A phenylalanine sits on a helix of the target, a Gyd domain protein from Halobacteria, with a leucine and several charged side chains around it. A three-helix minibinder of 65 residues lies against this patch. Nothing here was measured: structures and binding effects alike are computed.

Target: MPSYTAFVDVADRDVQNVQELASIWGEIRGEFTEHEAELVDSYAMLGSHDFLVIFEAPDRESAFKSALTLRRHGLEAETMEIIDTDEFAQLVDEV

Starting binder: MDERQKKSIADEAQDFFESYKDDPEKLEEYEEEFERELEAAEAKGDEDMVAIYRQVIKAVREVMS

Structure prediction before any mutation:
């Protein structure tokens, strides 16, 4: 299954309860599976973004639908497909 | 382009559907699919997803027009 990363930000920090943000990831994992996606890892970030998410999904449609569920929890995301560097090296080496 | 740091639901959905602008049949399939999802969310009383799906449907219709 293709892998995706999402750089996640809290949409409105004045509205969001930080303790609730700590506890939502189990729900998000369940919601991702409803769209055929799998939440692999999630991290709180100590920099420019609030969270980093790694997930797998069969196609862009599933990834898009999964990202919509993040917005239900007051999160915004910039999502992009990723490949590991071994796979990238194989693609470049097909000469 | 300093003010483009965050995306609304409408902006994100429009970007997704814009990638299909050369496939109007697929856009129609998405519109119908999200209309069904909206109806299901309404039946469940899931107001958060109702609001989200309404914006998604508006975005696909704008790309189609």
């Amino acid at each position: 299954m293709p892998s995706y990363t999402a750089f996640v930000d809290v949409a409105d920090r004045d509205v969001q309860n930080v303790q609730e943000l700590a506890s939502i990831w189990g729900e998000i994992r369940g919601e991702f599976t409803e769209h055929e996606a799998e939440l692999v890892d999630s991290y709180a970030m100590l920099g420019s973004h609030d969270f980093l998410v790694i997930f797998e999904a069969p196609d862009r449609e599933s990834a898009f639908k999964s990202a919509l569920t993040l917005r239900r929890h007051g999160l915004e995301a910039e999502t992009m497909e990723i490949i590991d560097t071994d796979e990238f090296a194989q693609l470049v080496d097909e000469v | 382009m300093d003010e483009r740091q965050k995306k609304s639901i409408a902006d994100e959905a429009q970007d997704f559907f814009e990638s299909y602008k050369d496939d109007p049949e697929k856009l129609e399939e998405y519109e119908e699919e999200f209309e069904r999802e909206l109806e299901a969310a309404e039946a469940k009383g899931d107001e958060d997803m109702v609001a989200i799906y309404r914006q998604v449907i508006k975005a696909v219709r704008e790309v189609m027009s």

Mutations are always in the binder, and the residues they contact are the target's. Each mutant is built on and compared with the reference, the best design so far.

## Threonine, phenylalanine and valine

What does Ile9Thr/Tyr30Phe/Ile52Val do? Ile9 rests on target Arg71, Tyr30 hydrogen-bonds to Glu61, and Ile52 touches Leu68, Arg71 and Arg72.

Computed binding goes up, and this mutant becomes the reference. Thr9 adds a hydrogen bond to Arg71, Phe30 still packs on Glu61, and Val52 keeps Leu68 and Arg71. The new bond may help, though binder Glu12 loses its Arg71 salt bridge.

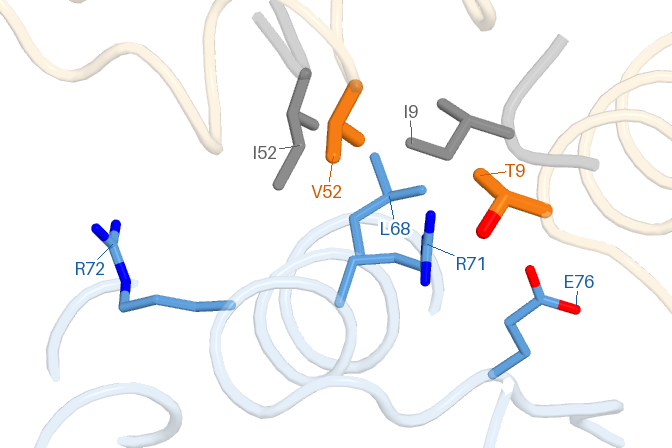
Ile52Val and Ile9Thr near Leu68, Arg71 and Arg72, with old side chains gray, new ones orange and target residues blue. Dashes in these pictures mark polar contacts in a single prediction; only those that persist from model to model count as bonds in the text.

## Around Arg60 and Glu61

How does Tyr20Ser/Phe30Glu/Glu33Gln fare? Tyr20 hydrogen-bonds to target Arg60, Phe30 packs on Glu61, and Glu33 pairs with Lys65.

Predicted binding is sharply reduced, with no reliable docking arrangement. Removing two rings and placing an acid beside Glu61 are plausible causes.

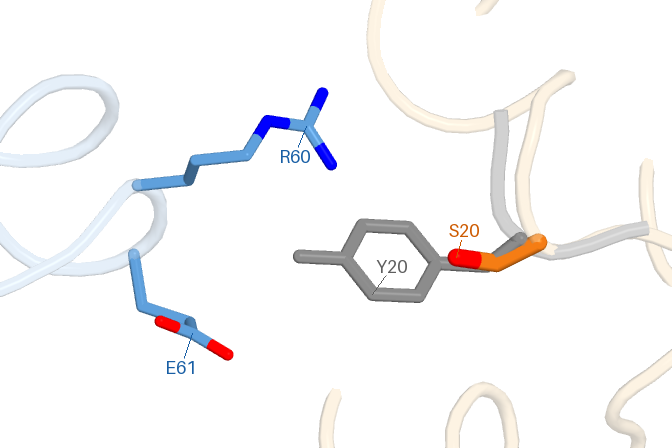
Tyr20Ser near target Arg60 and Glu61, overlaid on the earlier pose.

## Three aromatic rings

What follows from Lys6His/Ser8Tyr/Phe34Trp? Lys6 touches target Asp9, Ser8 grazes Glu76, and Phe34 packs on Phe64, Lys65 and Leu68.

This is a much poorer predicted binder. Trp34 keeps the same partners and Tyr8 reaches Glu76 through Glu78, but the binder shifts and Thr9 stops packing on Arg71. The extra bulk may displace it.

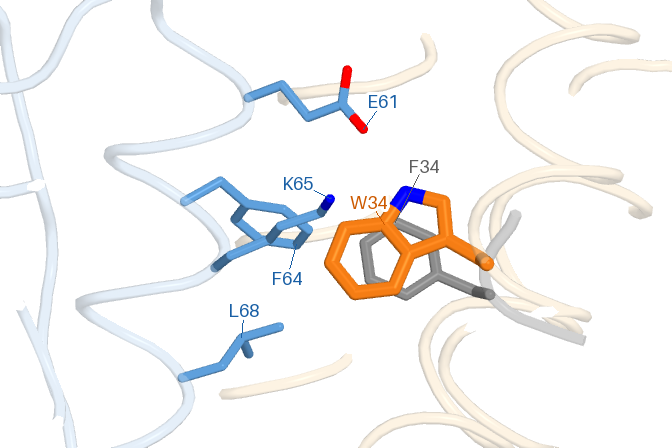
Phe34Trp beside target Glu61, Phe64, Lys65 and Leu68.

## An amide and a shorter acid

Does Lys6Gln/Glu33Asp matter? Lys6 lies against target Asp9 and near the like-charged Arg13, while Glu33 pairs with Lys65.

Predicted binding is essentially unchanged, and the reference stays. Gln6 sheds the unfavorable charge pairing, while Asp33 keeps the salt bridge but nears Glu61, so small effects may cancel.

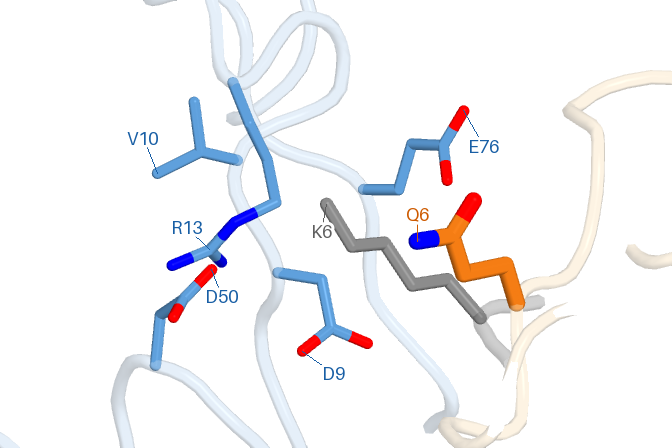
Lys6Gln near target Asp9, Arg13 and Glu76.

## Two glutamates

What about Tyr20Glu/Val52Glu? Tyr20 lies against target Arg60, and Val52 against Leu68 and Arg71.

Computed binding goes down steeply, and no dependable pose emerges. Although acids can pair with arginines, Glu52 would put a charge against hydrophobic Leu68, which is probably costly. Losing Tyr20 may contribute.

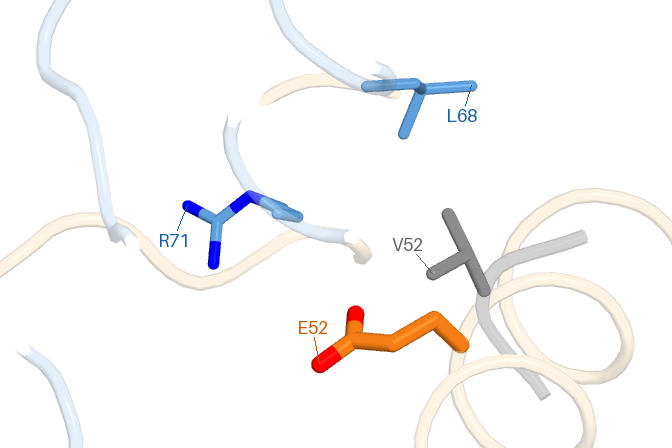
Val52Glu beside target Leu68 and Arg71.

## Leucine, methionine and threonine

What is the effect of Phe16Leu/Glu33Met/Tyr53Thr? Phe16 spans target Arg60, Glu61 and Phe64, Glu33 pairs with Lys65, and Tyr53 skims Leu68.

The set is predicted to be very damaging, leaving the binder's placement uncertain. Leucine may cover less of the target than the ring does, and Tyr53 could support the binder's own fold.

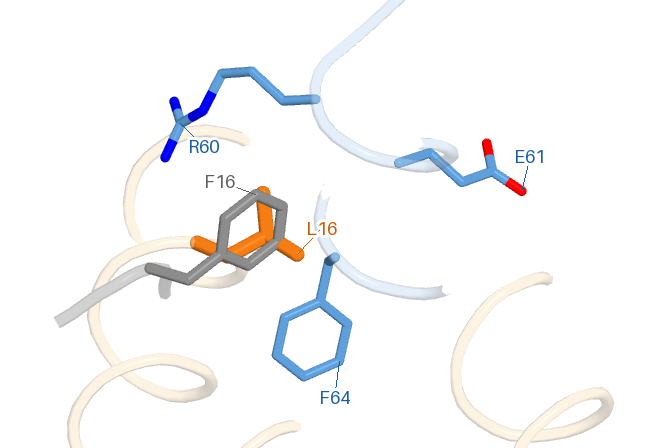
Phe16Leu near target Arg60, Glu61 and Phe64.

## Asparagine and two tyrosines

How does Glu12Asn/Glu33Tyr/Val56Tyr compare? Glu12 touches target Glu78 and the Thr79 backbone, Glu33 pairs with Lys65, and Val56 sits on Phe64 and Leu68.

Predicted binding falls a long way. The pose moves, Asn12 has no lasting contact, and Tyr33 lies on His35 and Lys65. Tyr56 keeps valine's partners but may be too large for the space.

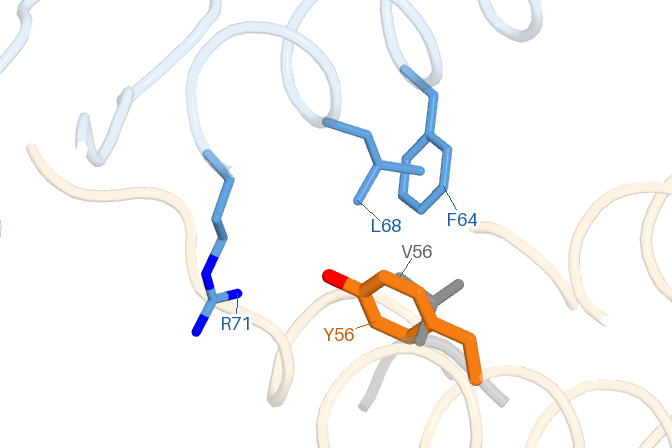
Val56Tyr with target Phe64, Leu68 and Arg71.

## The start of the third helix

What happens with Asp48Arg/Met49Gly? Asp48 just brushes target Arg72, while Met49 packs on Thr69 and Arg72.

The pair is predicted to be advantageous and is carried forward. Arg48 packs on Gln16 and Arg72 and forms a salt bridge with Glu20, while Gly49 hardly reaches the target. Binder Glu12 regains its Arg71 salt bridge. Arginine's reach may help, as may the room glycine leaves.

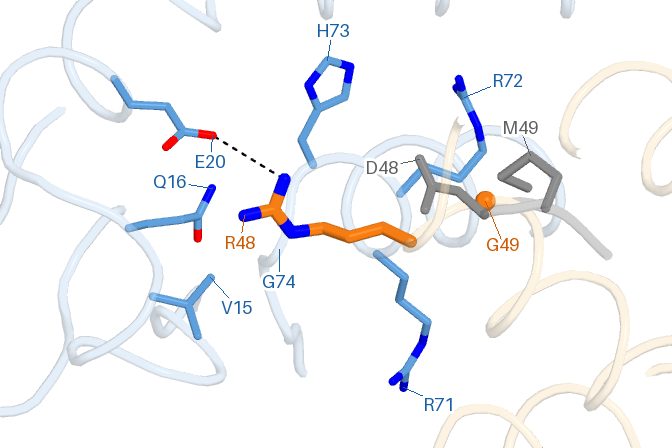
Asp48Arg and Met49Gly near target Gln16, Glu20 and Arg72.

## Aspartate, alanine and valine

Where does Phe17Asp/Ser19Ala/Tyr53Val lead? Phe17 packs on target Phe64, Ser19 hydrogen-bonds to Arg60, and Tyr53 rests on Arg72.

Computed binding drops heavily, with no trustworthy complex. A charge facing Phe64 is a likely liability, although a hydroxyl and the ring at 53 disappear too.

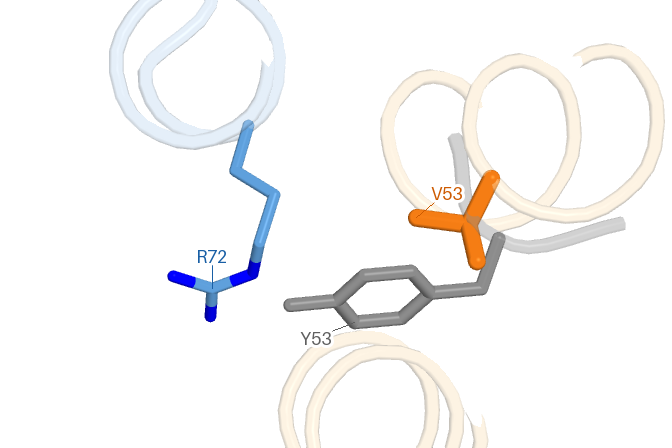
Tyr53Val beside target Arg72.

## Three longer side chains

Does Ser19Glu/Lys21Arg/Val52Ile make a difference? Ser19 bonds to target Arg60, Lys21 has no regular partner, and Val52 now touches Arg71 and Arg72.

These mutations are predicted to be tolerated, without displacing the reference. Glu19 forms a salt bridge with Arg60, Arg21 stays free, and Ile52 packs on Arg71. One polar link to Arg60 seems able to replace another.

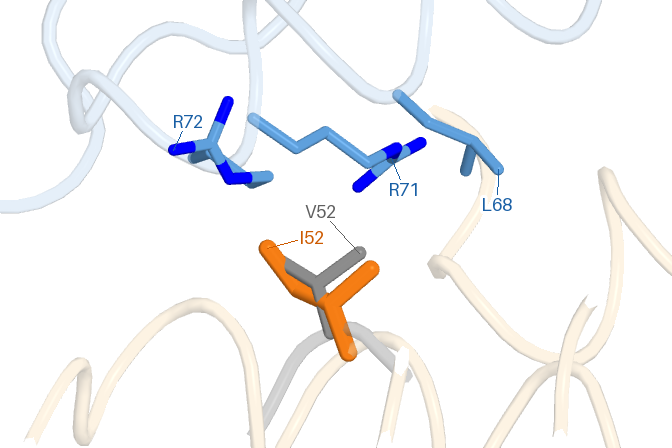
Val52Ile near target Leu68, Arg71 and Arg72.

## Tyrosine, glutamine and arginine

What comes of Thr9Tyr/Ser19Gln/Phe30Arg? Thr9 and Ser19 hydrogen-bond to target Arg71 and Arg60 respectively, and Phe30 packs on Glu61.

The mutant is a far poorer predicted binder. Tyr9 touches Arg71 without a hydrogen bond, and Gln19 scarcely reaches Arg60. Arg30 gains a salt bridge with Glu61, apparently too little to compensate.

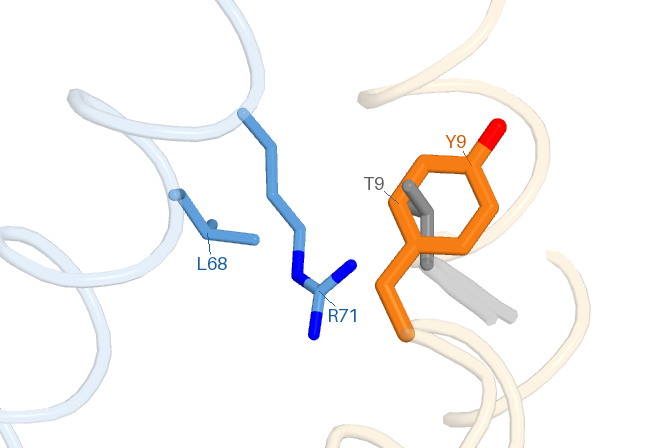
Thr9Tyr beside target Leu68 and Arg71.

## Positions 34 and 48

How does Phe34Leu/Arg48Gln perform? Phe34 covers target Phe64, Lys65 and Leu68, while Arg48 contacts Gln16, Glu20 and Arg72.

Predicted binding is reduced. Leu34 makes no persistent contact, and Gln48 keeps Arg72 and bonds to the Arg71 backbone but loses Gln16 and Glu20. Either shorter side chain could be responsible.

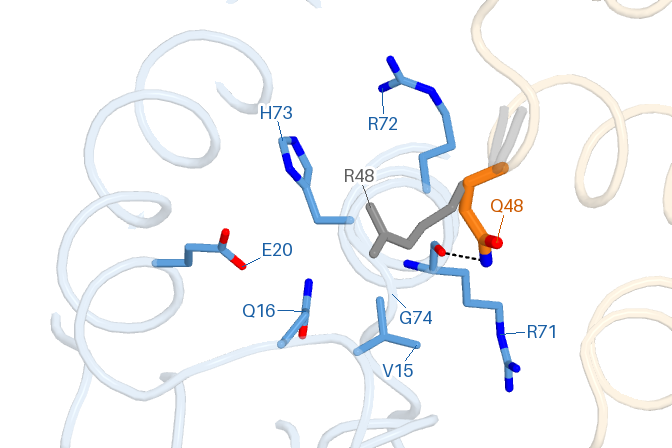
Arg48Gln near target Gln16, Glu20, Arg71 and Arg72.

## Histidine and two tyrosines

What does Lys6His/Phe16Tyr/Glu33Tyr change? Lys6 touches target Asp9 and Glu76, Phe16 spans Arg60, Glu61 and Phe64, and Glu33 pairs with Lys65.

Computed binding holds level, so the reference remains. His6 hydrogen-bonds to Asp9, Tyr16 keeps the same partners, and Tyr33 packs on Lys65. This suggests that the earlier losses involving His6 or Tyr33 owe more to the accompanying mutations.

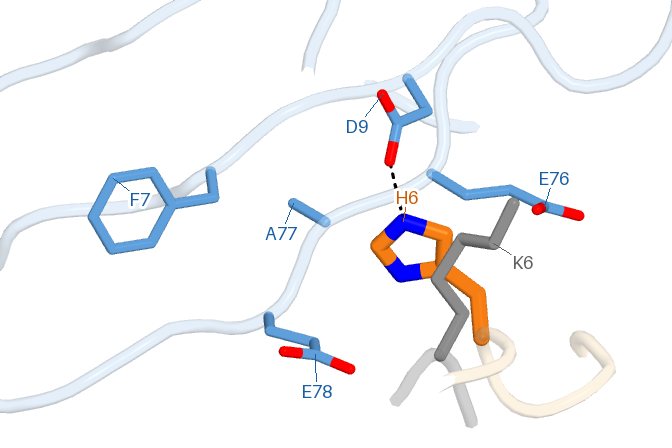
Lys6His near target Asp9, Glu76, Ala77 and Glu78.

## Along the first helix

What of Gln5Val/Ala13Gly? Gln5 grazes target Glu78, and Ala13 packs on Phe64.

Predicted binding is about the same, and neither mutation is kept. Val5 is out of contact and Gly13 only skims Phe64, while binder Val52 picks up Leu68, perhaps offsetting the missing methyl group.

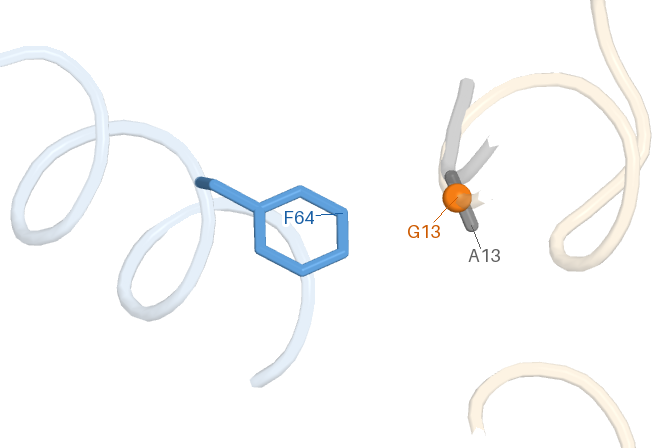
Ala13Gly beside target Phe64.

## Three polar swaps

How does Gln5Glu/Asp15Asn/Ser19His turn out? Gln5 and Asp15 lightly touch target Glu78 and Arg60 respectively, and Ser19 hydrogen-bonds to Arg60.

Predicted binding is improved, making this the new reference. His19 both bonds to and packs on Arg60, Glu5 touches Ala11 despite nearby Glu76, and Asn15 has no stable partner. Binder Arg4 gains a salt bridge with Glu76, and binder Ser8 a hydrogen bond to Arg71. The benefit may be spread over these contacts.

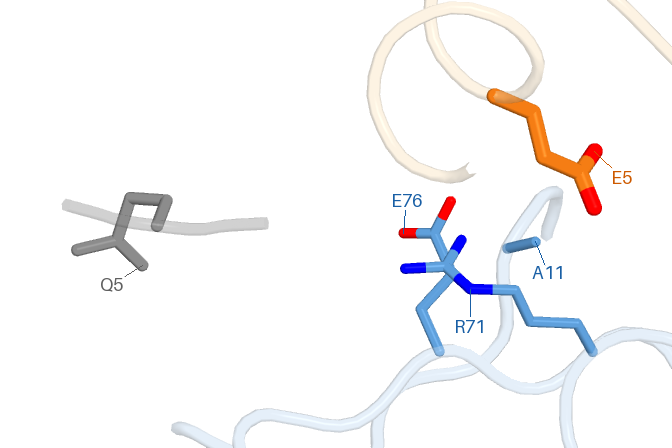
Gln5Glu near target Ala11, Arg71 and Glu76, with the old binder overlaid on the new pose.

## Tyrosine, glutamine and tryptophan

What results from Arg4Tyr/Glu33Gln/Val56Trp? Arg4 holds target Glu76 and the Ala11 backbone, Glu33 pairs with Lys65, and Val56 packs on Phe64 and Leu68.

The combination is predicted to be severely damaging, and no convincing pose is found. Like tyrosine before it, tryptophan may overfill position 56, and the partners for two salt bridges are gone.

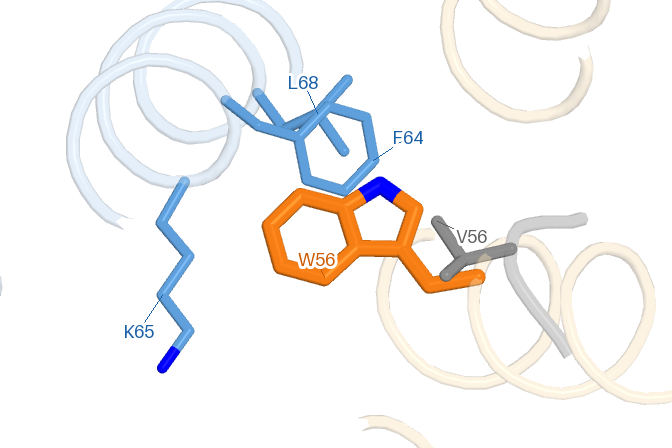
Val56Trp near target Phe64, Lys65 and Leu68.

## Moving positive charge

What does Arg4Ile/Glu5Lys/Arg48Trp bring? Arg4 pairs with target Glu76, Glu5 touches Ala11, and Arg48 now lies along Arg72, His73 and Gly74.

Computed binding goes down markedly. Ile4 loses contact, Lys5 only brushes Glu78, and Trp48 packs on Ala11, Arg72 and Gly74. Binder Ser8 also loses its bond to Arg71, suggesting a loosened first helix.

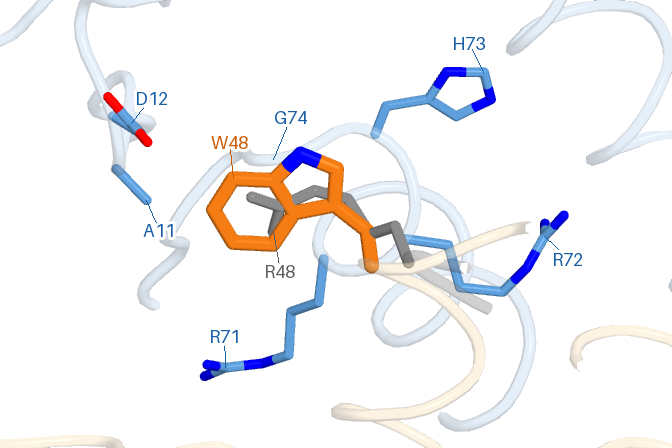
Arg48Trp near target Ala11, Arg72, His73 and Gly74.

## Lysines and an arginine

How about Arg4Lys/Glu12Arg/Arg48Lys? Arg4 and Glu12 form salt bridges with target Glu76 and Arg71 respectively, and Arg48 touches Arg72 through Gly74.

Predicted binding is greatly reduced. Lys4 makes no steady contact, Arg12 brings like charge to Arg71, and Lys48 loses His73. Repulsion is a likely cause, and lysine may not reproduce arginine's broad hydrogen-bonding group.

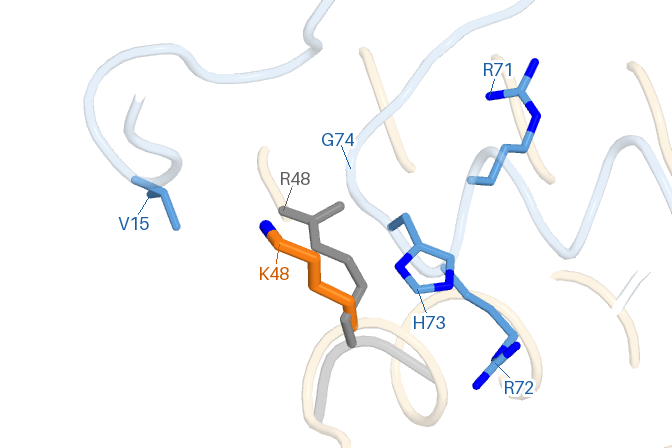
Arg48Lys beside target Arg72, His73 and Gly74.

## What this target wants

The best design combines Ile9Thr/Tyr30Phe/Ile52Val, Asp48Arg/Met49Gly and Gln5Glu/Asp15Asn/Ser19His. It is a much better predicted binder than the start, with a confidently modelled interface.

Final binder: MDEREKKSTADEAQNFFEHYKDDPEKLEEFEEEFERELEAAEAKGDERGVAVYRQVIKAVREVMS

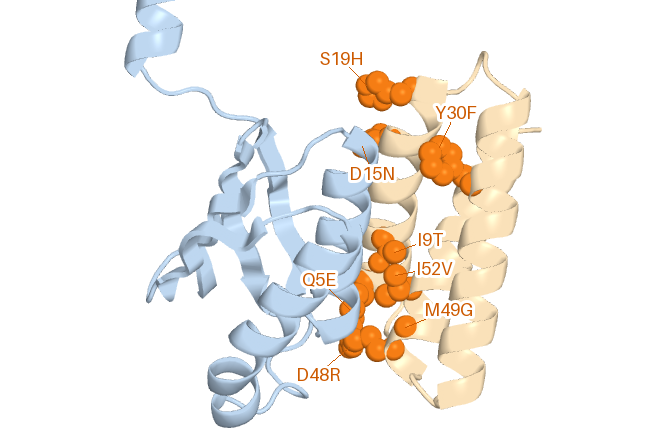
The final complex, with the target pale blue, the binder pale orange and side chains that differ from the start as orange spheres.

Because mutations come in groups, the preference at any one position is an inference. Around target Phe64 and Leu68, the predictions favor a fitted hydrophobic surface: phenylalanine at binder positions 16, 17 and 34, and valine at 56. Tyrosine also fits at 16, and valine or isoleucine at 52.

Around that center, they favor polar partners for the target's charges. Binder Ser8, Thr9 and Glu12 engage Arg71, His19 meets Arg60, and Arg4 pairs with Glu76. Binder Asp46, Arg48 and Tyr53 surround Arg72, and Phe30 rests on Glu61. Positions 6 and 33 accept some variety.

The predictions argue against acids at binder positions 17 and 52, large rings at 56, positive charge at 12, and giving up the arginines at 4 and 48 or the tyrosines at 20 and 53.